User: What surface does this nanobody cover on its target, maltose O-acetyltransferase from Brachyspira?

Target: MNIKEFLKDYSSGKSIDMFSEEFINIANKMQETEKLLWQYNNTFQSYKNNKDILNKIFEANIDESVIIMPNFHVDIGNIEFGKNIFINKNCTIMDIGGVIIEDNVQIAHNVSIITPNHDFNNRNILIPKRIVINKNVWIGTGAIILPGVTIGENSIVAAGAVVNKDVESNTIVGGNPAKVIKRL

Starting nanobody: EVQLVESGGGLVQAGDSLRLSCTASGRTSDTPLSAWFRQAPGKEREFVSVIMWMFGATDYADSVRGRFSISADSAKNTVYLQMNSLKPEDTAVYYCAVNQDLVHVNVKNPKDWDHWGQGTQVTVSS

Co-folded model of the target and the binder:
């Protein structure tokens, strides 16, 4: 089973039982991904020297202009990349719900991008929702992007923001929960 | 070659508690799934509880939910089943099971489990 194709049906909040056969296969993929991440994160200048490992993690031919600084975390590599993307150190992307990162996105240090949540009444039920980061977005240090959020093009997420709702194009948002600070 | 040894069974009265243990020997420190099943006389082996070590996630058969608790101690290679508020209907031989590989496992189907203990008898009198 292609895990990314399976998860397309779950990108908008359909439930996954963590003890289902399908999720047990996803858990196996998480273990495989963890081994590849360890290799990437423990090689000097991996962003130059170890790009083949990124292609294995993401199961795709990642554009040469994509730079991801160690150390980083993804769950299964369910991310679609555009071009000219820079992701700085210590970012965590919990990507079961899928993440789309368009062209010219810059992501600063210690950003968390979180697609999964759990059912309030049953923590064995996973509820993933896709996150979309549109063209020319800049995400500041320590920001948290919550499940199901779309960040409109050219927008800026200020450092430390907690984004729980879609961000309009051409805006700066900040705070917890994030609110519009300025229109560009 | 994993070997599983259950212990902690016995004869108790309704309302009592027991704790079952299942100790694994061999190279089982990275076993991703462990479970308890039980078999009453004349019945098929049925699911009781499962733990997924990676996430600490647990699940239970409806008949035992709220009364039984599965846990694990990785340092001892041991899985426990704490059985509270025992009923005569809980009388069965209890088996632990483990899988060392995560591939297409239906956790509630006994046929999908690779390694089994020899079983420990639990008898609950009225």
């Amino acid at each position: 089973m292609n895990i990314k194709e399976f998860l397309k049906d779950y990108s908008s909040g359909k439930s996954i039982d963590m003890f289902s056969e399908e999720f047990i296969n996803i858990a196996n993929k998480m273990q495989e991904t963890e081994k590849l991440l360890w290799q990437y994160n423990n090689t000097f200048q991996s962003y130059k020297n170890n790009k083949d490992i990124l292609n294995k993690i993401f199961e795709a031919n990642i554009d040469e202009s994509v730079i991801i600084m160690p150390n980083f975390h993804v769950d299964i590599g369910n991310i679609e990349f555009g071009k000219n993307i820079f992701i700085n150190k210590n970012c965590t992307i919990m990507d079961i719900g899928g993440v789309i990162i368009e062209d010219n996105v810059q992501i600063a240090h210690n950003v968390s991008i979180i697609t999964p949540n759990h059912d309030f009444n049953n923590r064995n039920i996973l509820i993933p929702k896709r996150i979309v980061i549109n063209k020319n977005v800049w995400i500041g240090t320590g920001a948290i992007i919550l499940p199901g959020v779309t960040i409109g093009e050219n927008s800026i997420v200020a450092a430390g923001a907690v984004v729980n709702k879609d961000v309009e194009s051409n805006t700066i948002v900040g705070g917890n929960p994030a609110k519009v600070i300025k229109r560009l | 070659e994993v070997q599983l040894v259950e212990s902690g069974g016995g004869l108790v009265q309704a309302g009592d508690s027991l704790r079952l243990s299942c100790t694994a020997s061999g190279r089982t420190s990275d076993t991703p799934l462990s479970a308890w099943f039980r078999q009453a006389p004349g019945k098929e082996r049925e699911f009781v509880s499962v733990i997924m070590w990676m996430f600490g996630a647990t699940d239970y058969a409806d008949s035992v939910r709220g009364r039984f608790s599965i846990s694990a101690d990785s340092a001892k290679n041991t899985v426990y089943l704490q059985m509270n508020s025992l009923k005569p209907e809980d009388t069965a031989v209890y088996y632990c099971a483990v899988n060392q590989d995560l591939v297409h496992v239906n956790v509630k189907n006994p046929k999908d489990w690779d390694h089994w203990g020899q079983g420990t008898q639990v008898t609950v009198s009225s």

Reply: It covers a target helix bearing Glu21, Phe23, Ile24 and Gln31, along with the target's loop residues Met18, Phe19 and Asn124. Several binder side chains, mostly from CDR2, gather around target Phe19. All structures and outcomes here are computed predictions, with no binding measurements behind them. Numbering is sequential along each chain, not by an antibody scheme. Each trial is compared with the parent sequence, the best design up to that point.

User: The first trial is Val50Trp, Met54Gln and His104Trp. Val50 rests against target Phe19, Met54 against target Gln31, and His104 grazes target Glu21 and Asn25. What happens?

Reply: It comes out far behind in the prediction, with no reliable placement on the target. Two bulky tryptophans may crowd the interface, but without a dependable structure that is only an inference.

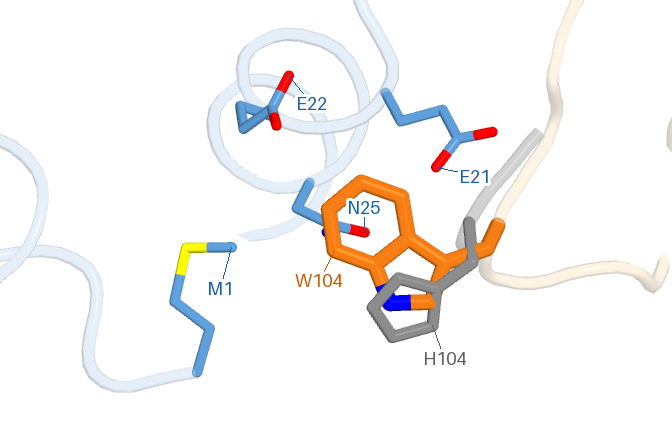
His104Trp laid onto the parent pose, with the old side chain gray, the new one orange, and target Met1, Glu21, Glu22 and Asn25 blue. These views use one predicted model apiece and draw its polar contacts as dashes; the text counts only contacts that most of the models share.

User: What about Leu33Arg and Val50Met, where the old residues touch target Ile24 and Phe19, respectively?

Reply: The calculation strongly disfavors the pair and cannot settle on a complex. Burying arginine's charge against a hydrophobic patch may be costly.

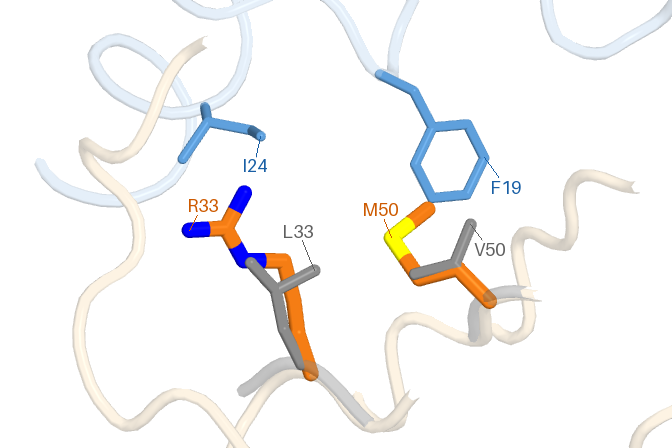
Leu33Arg and Val50Met overlaid on the parent pose beside target Phe19 and Ile24.

User: And Met52Ile, Asp59Thr and Val105Asn? Met52 and Asp59 contact target Phe19, while Val105 brushes target Glu21 and Ile24.

Reply: These are expected to hurt badly, and the new contacts are uncertain. Isoleucine and threonine both branch near the backbone, which might fit poorly here.

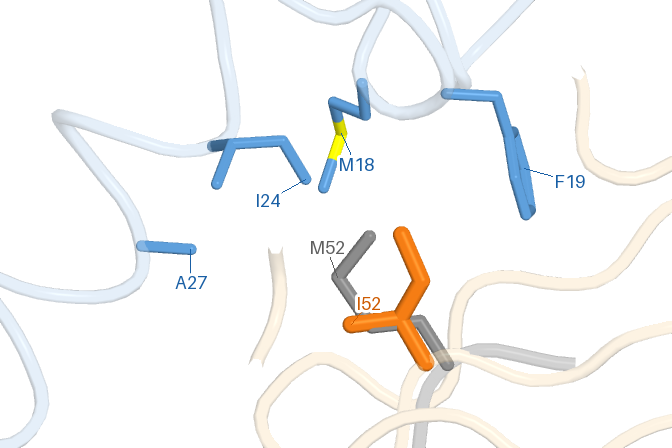
Met52Ile with target Met18, Phe19, Ile24 and Ala27.

User: How do Thr58Leu and Asn106His fare? Thr58 has a backbone hydrogen bond with target Asn124, and Asn106 just reaches target Glu21.

Reply: The variant is far inferior by the score, and its position is unresolved. A backbone bond needs no particular side chain, so the old contacts do not explain the loss.

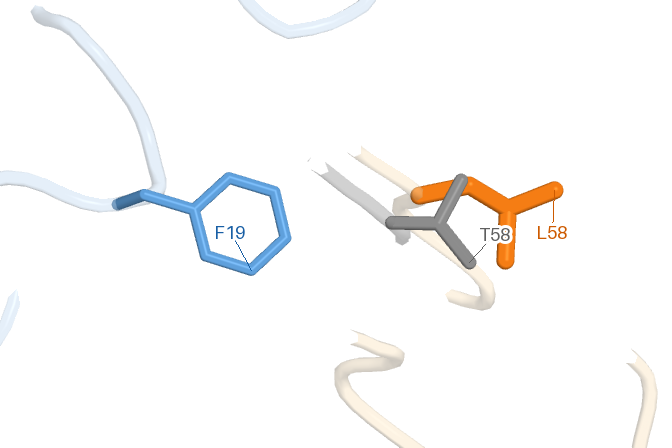
Thr58Leu shown with target Phe19.

User: Met54Leu and Asp59Trp replace residues lying against target Gln31 and Phe19. What follows?

Reply: They are predicted to destabilize the complex greatly. No trustworthy arrangement emerges, perhaps because tryptophan needs much more room than aspartate.

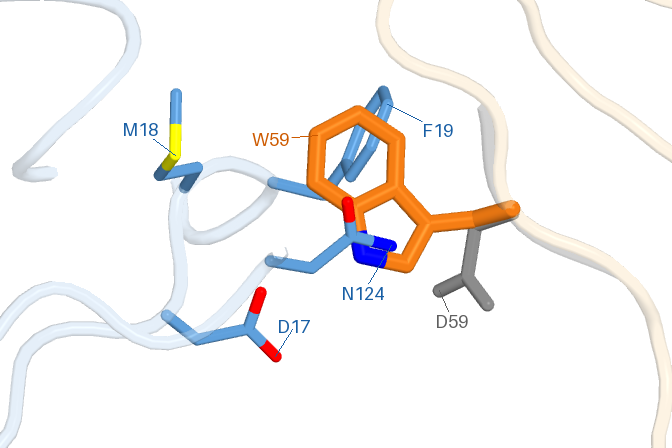
Asp59Trp laid onto the parent pose with target Asp17, Met18, Phe19 and Asn124.

User: What of Thr58Asp and Asn106Asp, again at the backbone bond to target Asn124 and the light contact with target Glu21?

Reply: This pair comes out plainly behind in the prediction, without a dependable pose. Added negative charge may repel target Glu21, which already lies near the binder's Asp112.

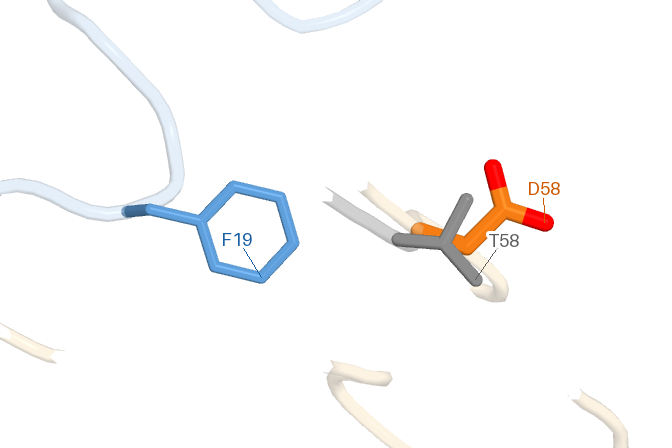
Thr58Asp shown with target Phe19.

User: Next come Asp59Asn and Leu102Asn. Asp59 meets target Phe19, and Leu102 lies across target Ile24 and Asn28.

Reply: The calculation disfavors them and leaves the docking uncertain. Polar asparagine probably covers target Ile24 less well than leucine, though either change could be responsible.

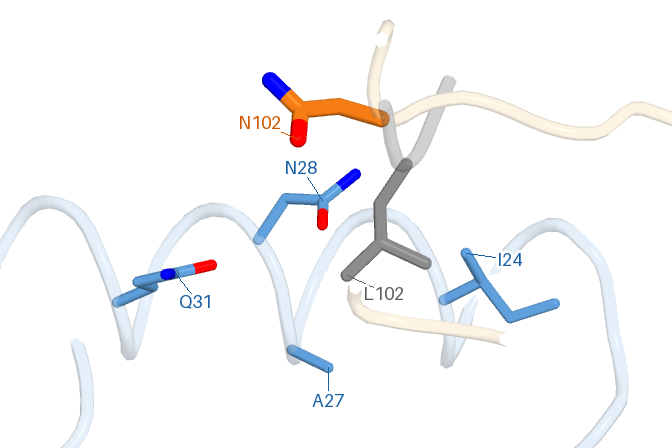
Leu102Asn with target Ile24, Ala27, Asn28 and Gln31.

User: And Val50Ala, Met54Tyr and Asp112Asn? The valine touches target Phe19, the methionine touches target Gln31, and the aspartate sits near the like charge of target Glu21.

Reply: Together they are expected to hurt severely, and no clear interface is modelled. Any relief of repulsion may be outweighed by lost packing at binder position 50 or a poorly fitting tyrosine.

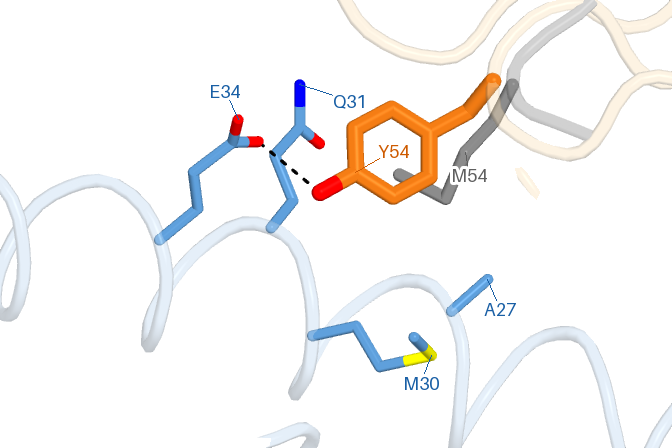
Met54Tyr with target Ala27, Met30, Gln31 and Glu34.

User: Leu33Phe and Asp59Asn alter the contacts with target Ile24 and Phe19. How does that go?

Reply: By the score it is much inferior, with no settled placement. Phenylalanine keeps the site hydrophobic, so its shape may be at fault, or the cost may lie with Asp59Asn.

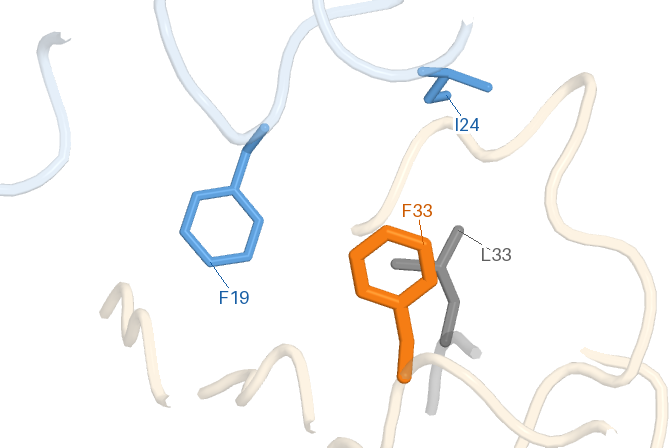
Leu33Phe beside target Phe19 and Ile24.

User: Consider Asp59His, His104Arg and Asn106His. Asp59 leans on target Phe19, the other two skim target Glu21, and His104 also skims target Asn25.

Reply: The set is heavily disfavored by the calculation, and its contacts cannot be read reliably. Arginine might suit the nearby glutamate, but any benefit could be masked by losing the binder's Asp59.

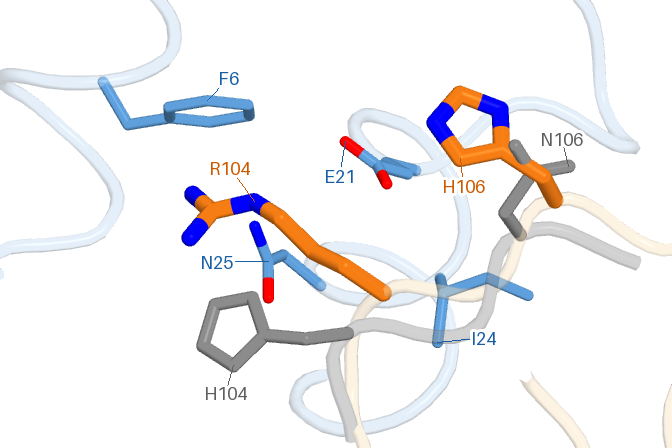
His104Arg and Asn106His with target Phe6, Glu21, Ile24 and Asn25.

User: What about Ser29Leu, Asp30Ser and Asn106Arg? The first two have no consistent target contact, and Asn106 lightly meets target Glu21.

Reply: This comes out about level in the prediction, so the starting design remains the parent sequence. Arg106 now rests against target Glu21, Ser30 grazes target Gln31, and Leu29 finds no steady partner. These peripheral contacts apparently add little.

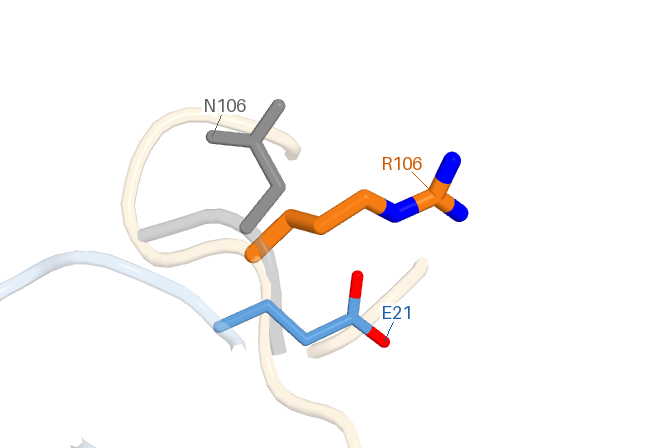
Asn106Arg beside target Glu21.

User: And Leu33Ile, Ala57Gly and Asp59Tyr? Leu33 touches target Ile24, and the others flank target Phe19.

Reply: They are predicted to destabilize the complex sharply, leaving no credible pose. Glycine removes a methyl group while tyrosine adds a ring, which may distort the pocket around target Phe19.

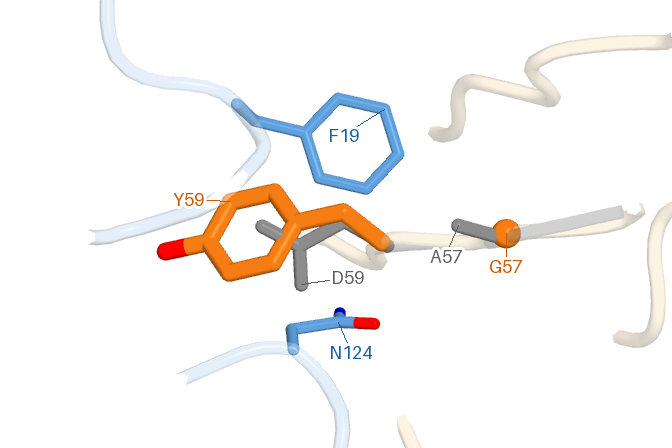
Asp59Tyr and Ala57Gly overlaid on the parent pose with target Phe19 and Asn124.

User: Met52Leu and Ala57Met both replace neighbors of target Phe19. What is the result?

Reply: The variant is inferior by the score, and its placement is doubtful. Both sites stay hydrophobic, suggesting that shape matters as well.

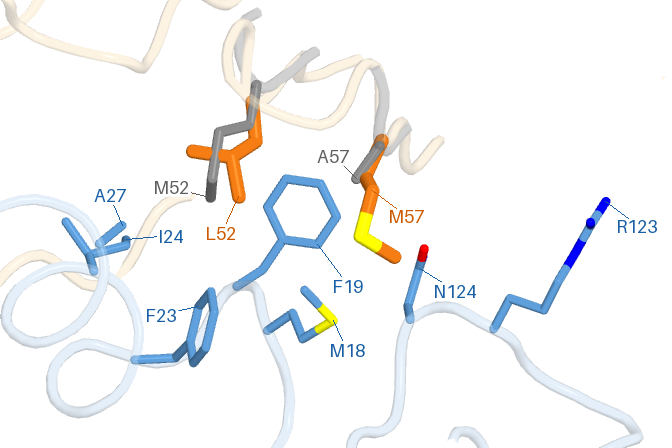
Met52Leu and Ala57Met with target residues including Met18, Phe19, Ile24 and Asn124.

User: How about Met52Phe, His104Asn and Asn106Lys? Met52 contacts target Phe19, His104 brushes target Glu21 and Asn25, and Asn106 brushes that same glutamate.

Reply: This comes out ahead in the prediction, and all three changes enter the parent sequence. Phe52 reaches target Phe19, Phe23, Ile24 and Ala27. Asn104 hydrogen bonds with target Asn25, including through the backbone, and Lys106 lies against target Glu21. The binder's Leu102 also picks up target Ala27.

The flat ring plausibly fills the space between the target's loop and helix better than isoleucine or leucine, while the amide suits a polar edge. No single change can take the credit.

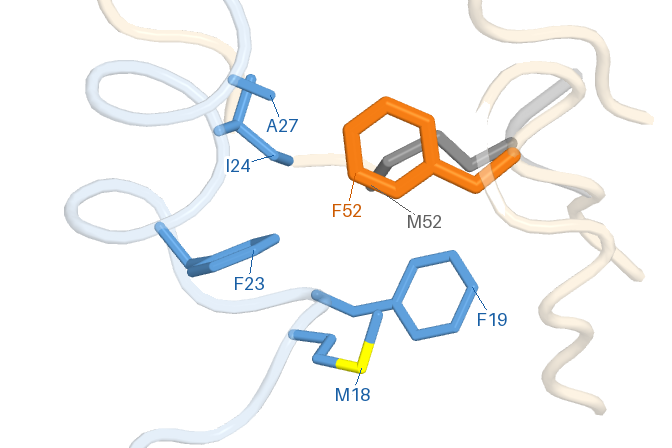
Met52Phe with target Met18, Phe19, Phe23, Ile24 and Ala27.

User: On that parent sequence, what do Pro32Gly, Met54Arg and Ala57Ile do? Pro32 touches target Gln31, Met54 touches target Met30 and Gln31, and Ala57 touches target Phe19.

Reply: The calculation favors them, and all are carried forward. Arg54 forms a salt bridge with target Glu34, and Ile57 spreads over target Met18, Phe19 and Asn124. Gly32 has no steady contact, but the binder's Thr31 gains a backbone hydrogen bond with target Gln31, and its Val107 meets target Ile24.

Arginine offers a positive charge that glutamine, leucine and tyrosine lack, and isoleucine adds compact hydrophobic bulk. Either may contribute.

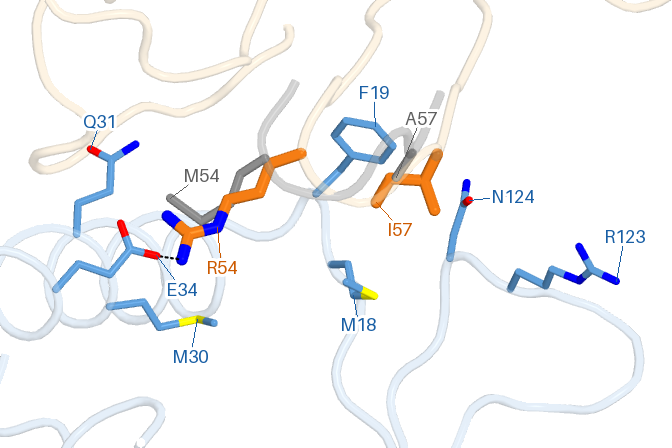
Ala57Ile and Met54Arg with target residues including Met18, Phe19, Glu34 and Asn124.

User: And Val50Trp with Leu102His? Val50 sits against target Phe19, and Leu102 now covers target Ile24, Ala27 and Asn28.

Reply: The pair is expected to hurt greatly and is not kept. No reliable complex is modelled. Tryptophan may overfill its site, and histidine may be too polar to replace leucine.

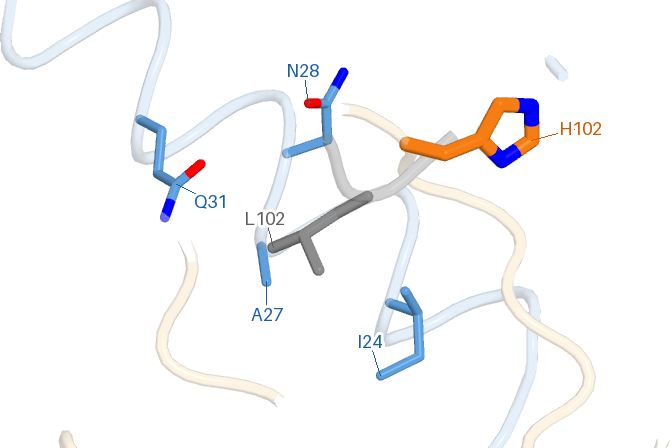
Leu102His laid onto the parent pose with target Ile24, Ala27, Asn28 and Gln31.

User: What about Ile51Phe and Thr58Ser? Ile51 scarcely reaches target Phe19, and Thr58 has its backbone bond with target Asn124.

Reply: They are predicted to stabilize the complex greatly, and both join the parent sequence. Ser58 keeps the backbone bond, while Phe51 has no consistent target contact. The binder's Leu33 gains target Phe19, and its Thr31 now bonds to target Gln31 through side chains instead of backbone. The binder's Leu102 loses target Ala27, and its Val107 loses target Ile24.

These small shifts do not explain so large a gain. The changes might steady CDR2 from within.

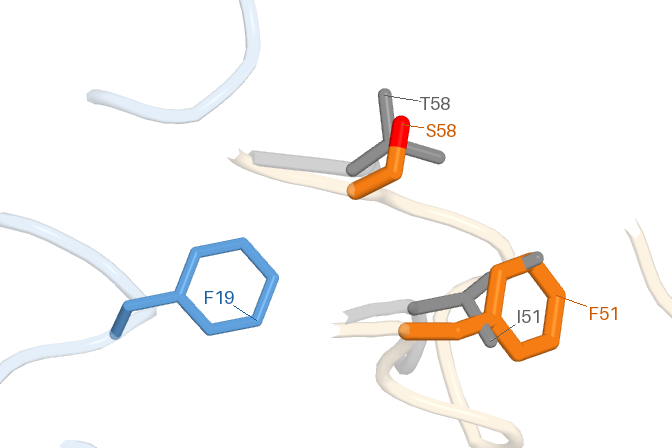
Thr58Ser and Ile51Phe shown with target Phe19.

User: Which design is best overall?

Reply: The one from that trial, which comes out far ahead of the start in the prediction and has a confidently modelled interface. It carries Pro32Gly, Ile51Phe, Met52Phe, Met54Arg, Ala57Ile, Thr58Ser, His104Asn and Asn106Lys.

Its sequence: EVQLVESGGGLVQAGDSLRLSCTASGRTSDTGLSAWFRQAPGKEREFVSVFFWRFGISDYADSVRGRFSISADSAKNTVYLQMNSLKPEDTAVYYCAVNQDLVNVKVKNPKDWDHWGQGTQVTVSS

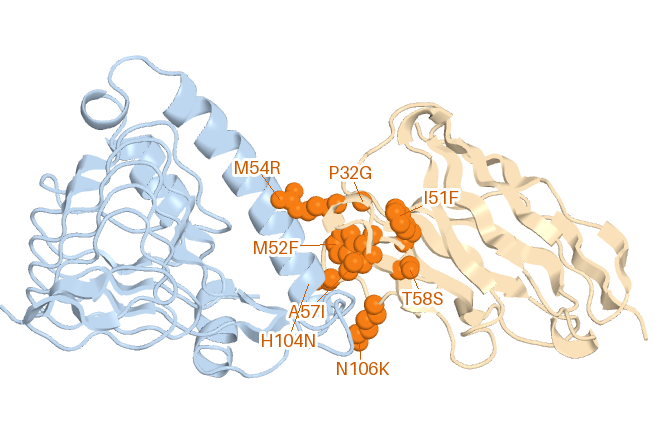
The whole final complex, with the target pale blue, the binder pale orange and side chains that differ from the start as orange spheres.

User: So what does this target want from a binder?

Reply: The predictions favor a closely fitted hydrophobic cover over target Met18, Phe19, Phe23, Ile24 and Ala27. The binder supplies it with aromatic rings at 52 and 55 and aliphatic side chains at 33, 50, 57, 102 and 105.

At the rim, they favor matched polar partners: binder Arg54 for target Glu34, Asn104 for target Asn25, Thr31 for target Gln31, and Lys106 beside target Glu21. A small serine at binder position 58, paired with Phe51, is favored and preserves the backbone bond to target Asn124.

They argue against replacing the binder's Leu33, Val50, Asp59 or Leu102, against leucine or isoleucine at 52, and against aspartates at 58 and 106. Every such variant comes out behind, although each carries several changes, so these cautions rest on combinations rather than isolated effects.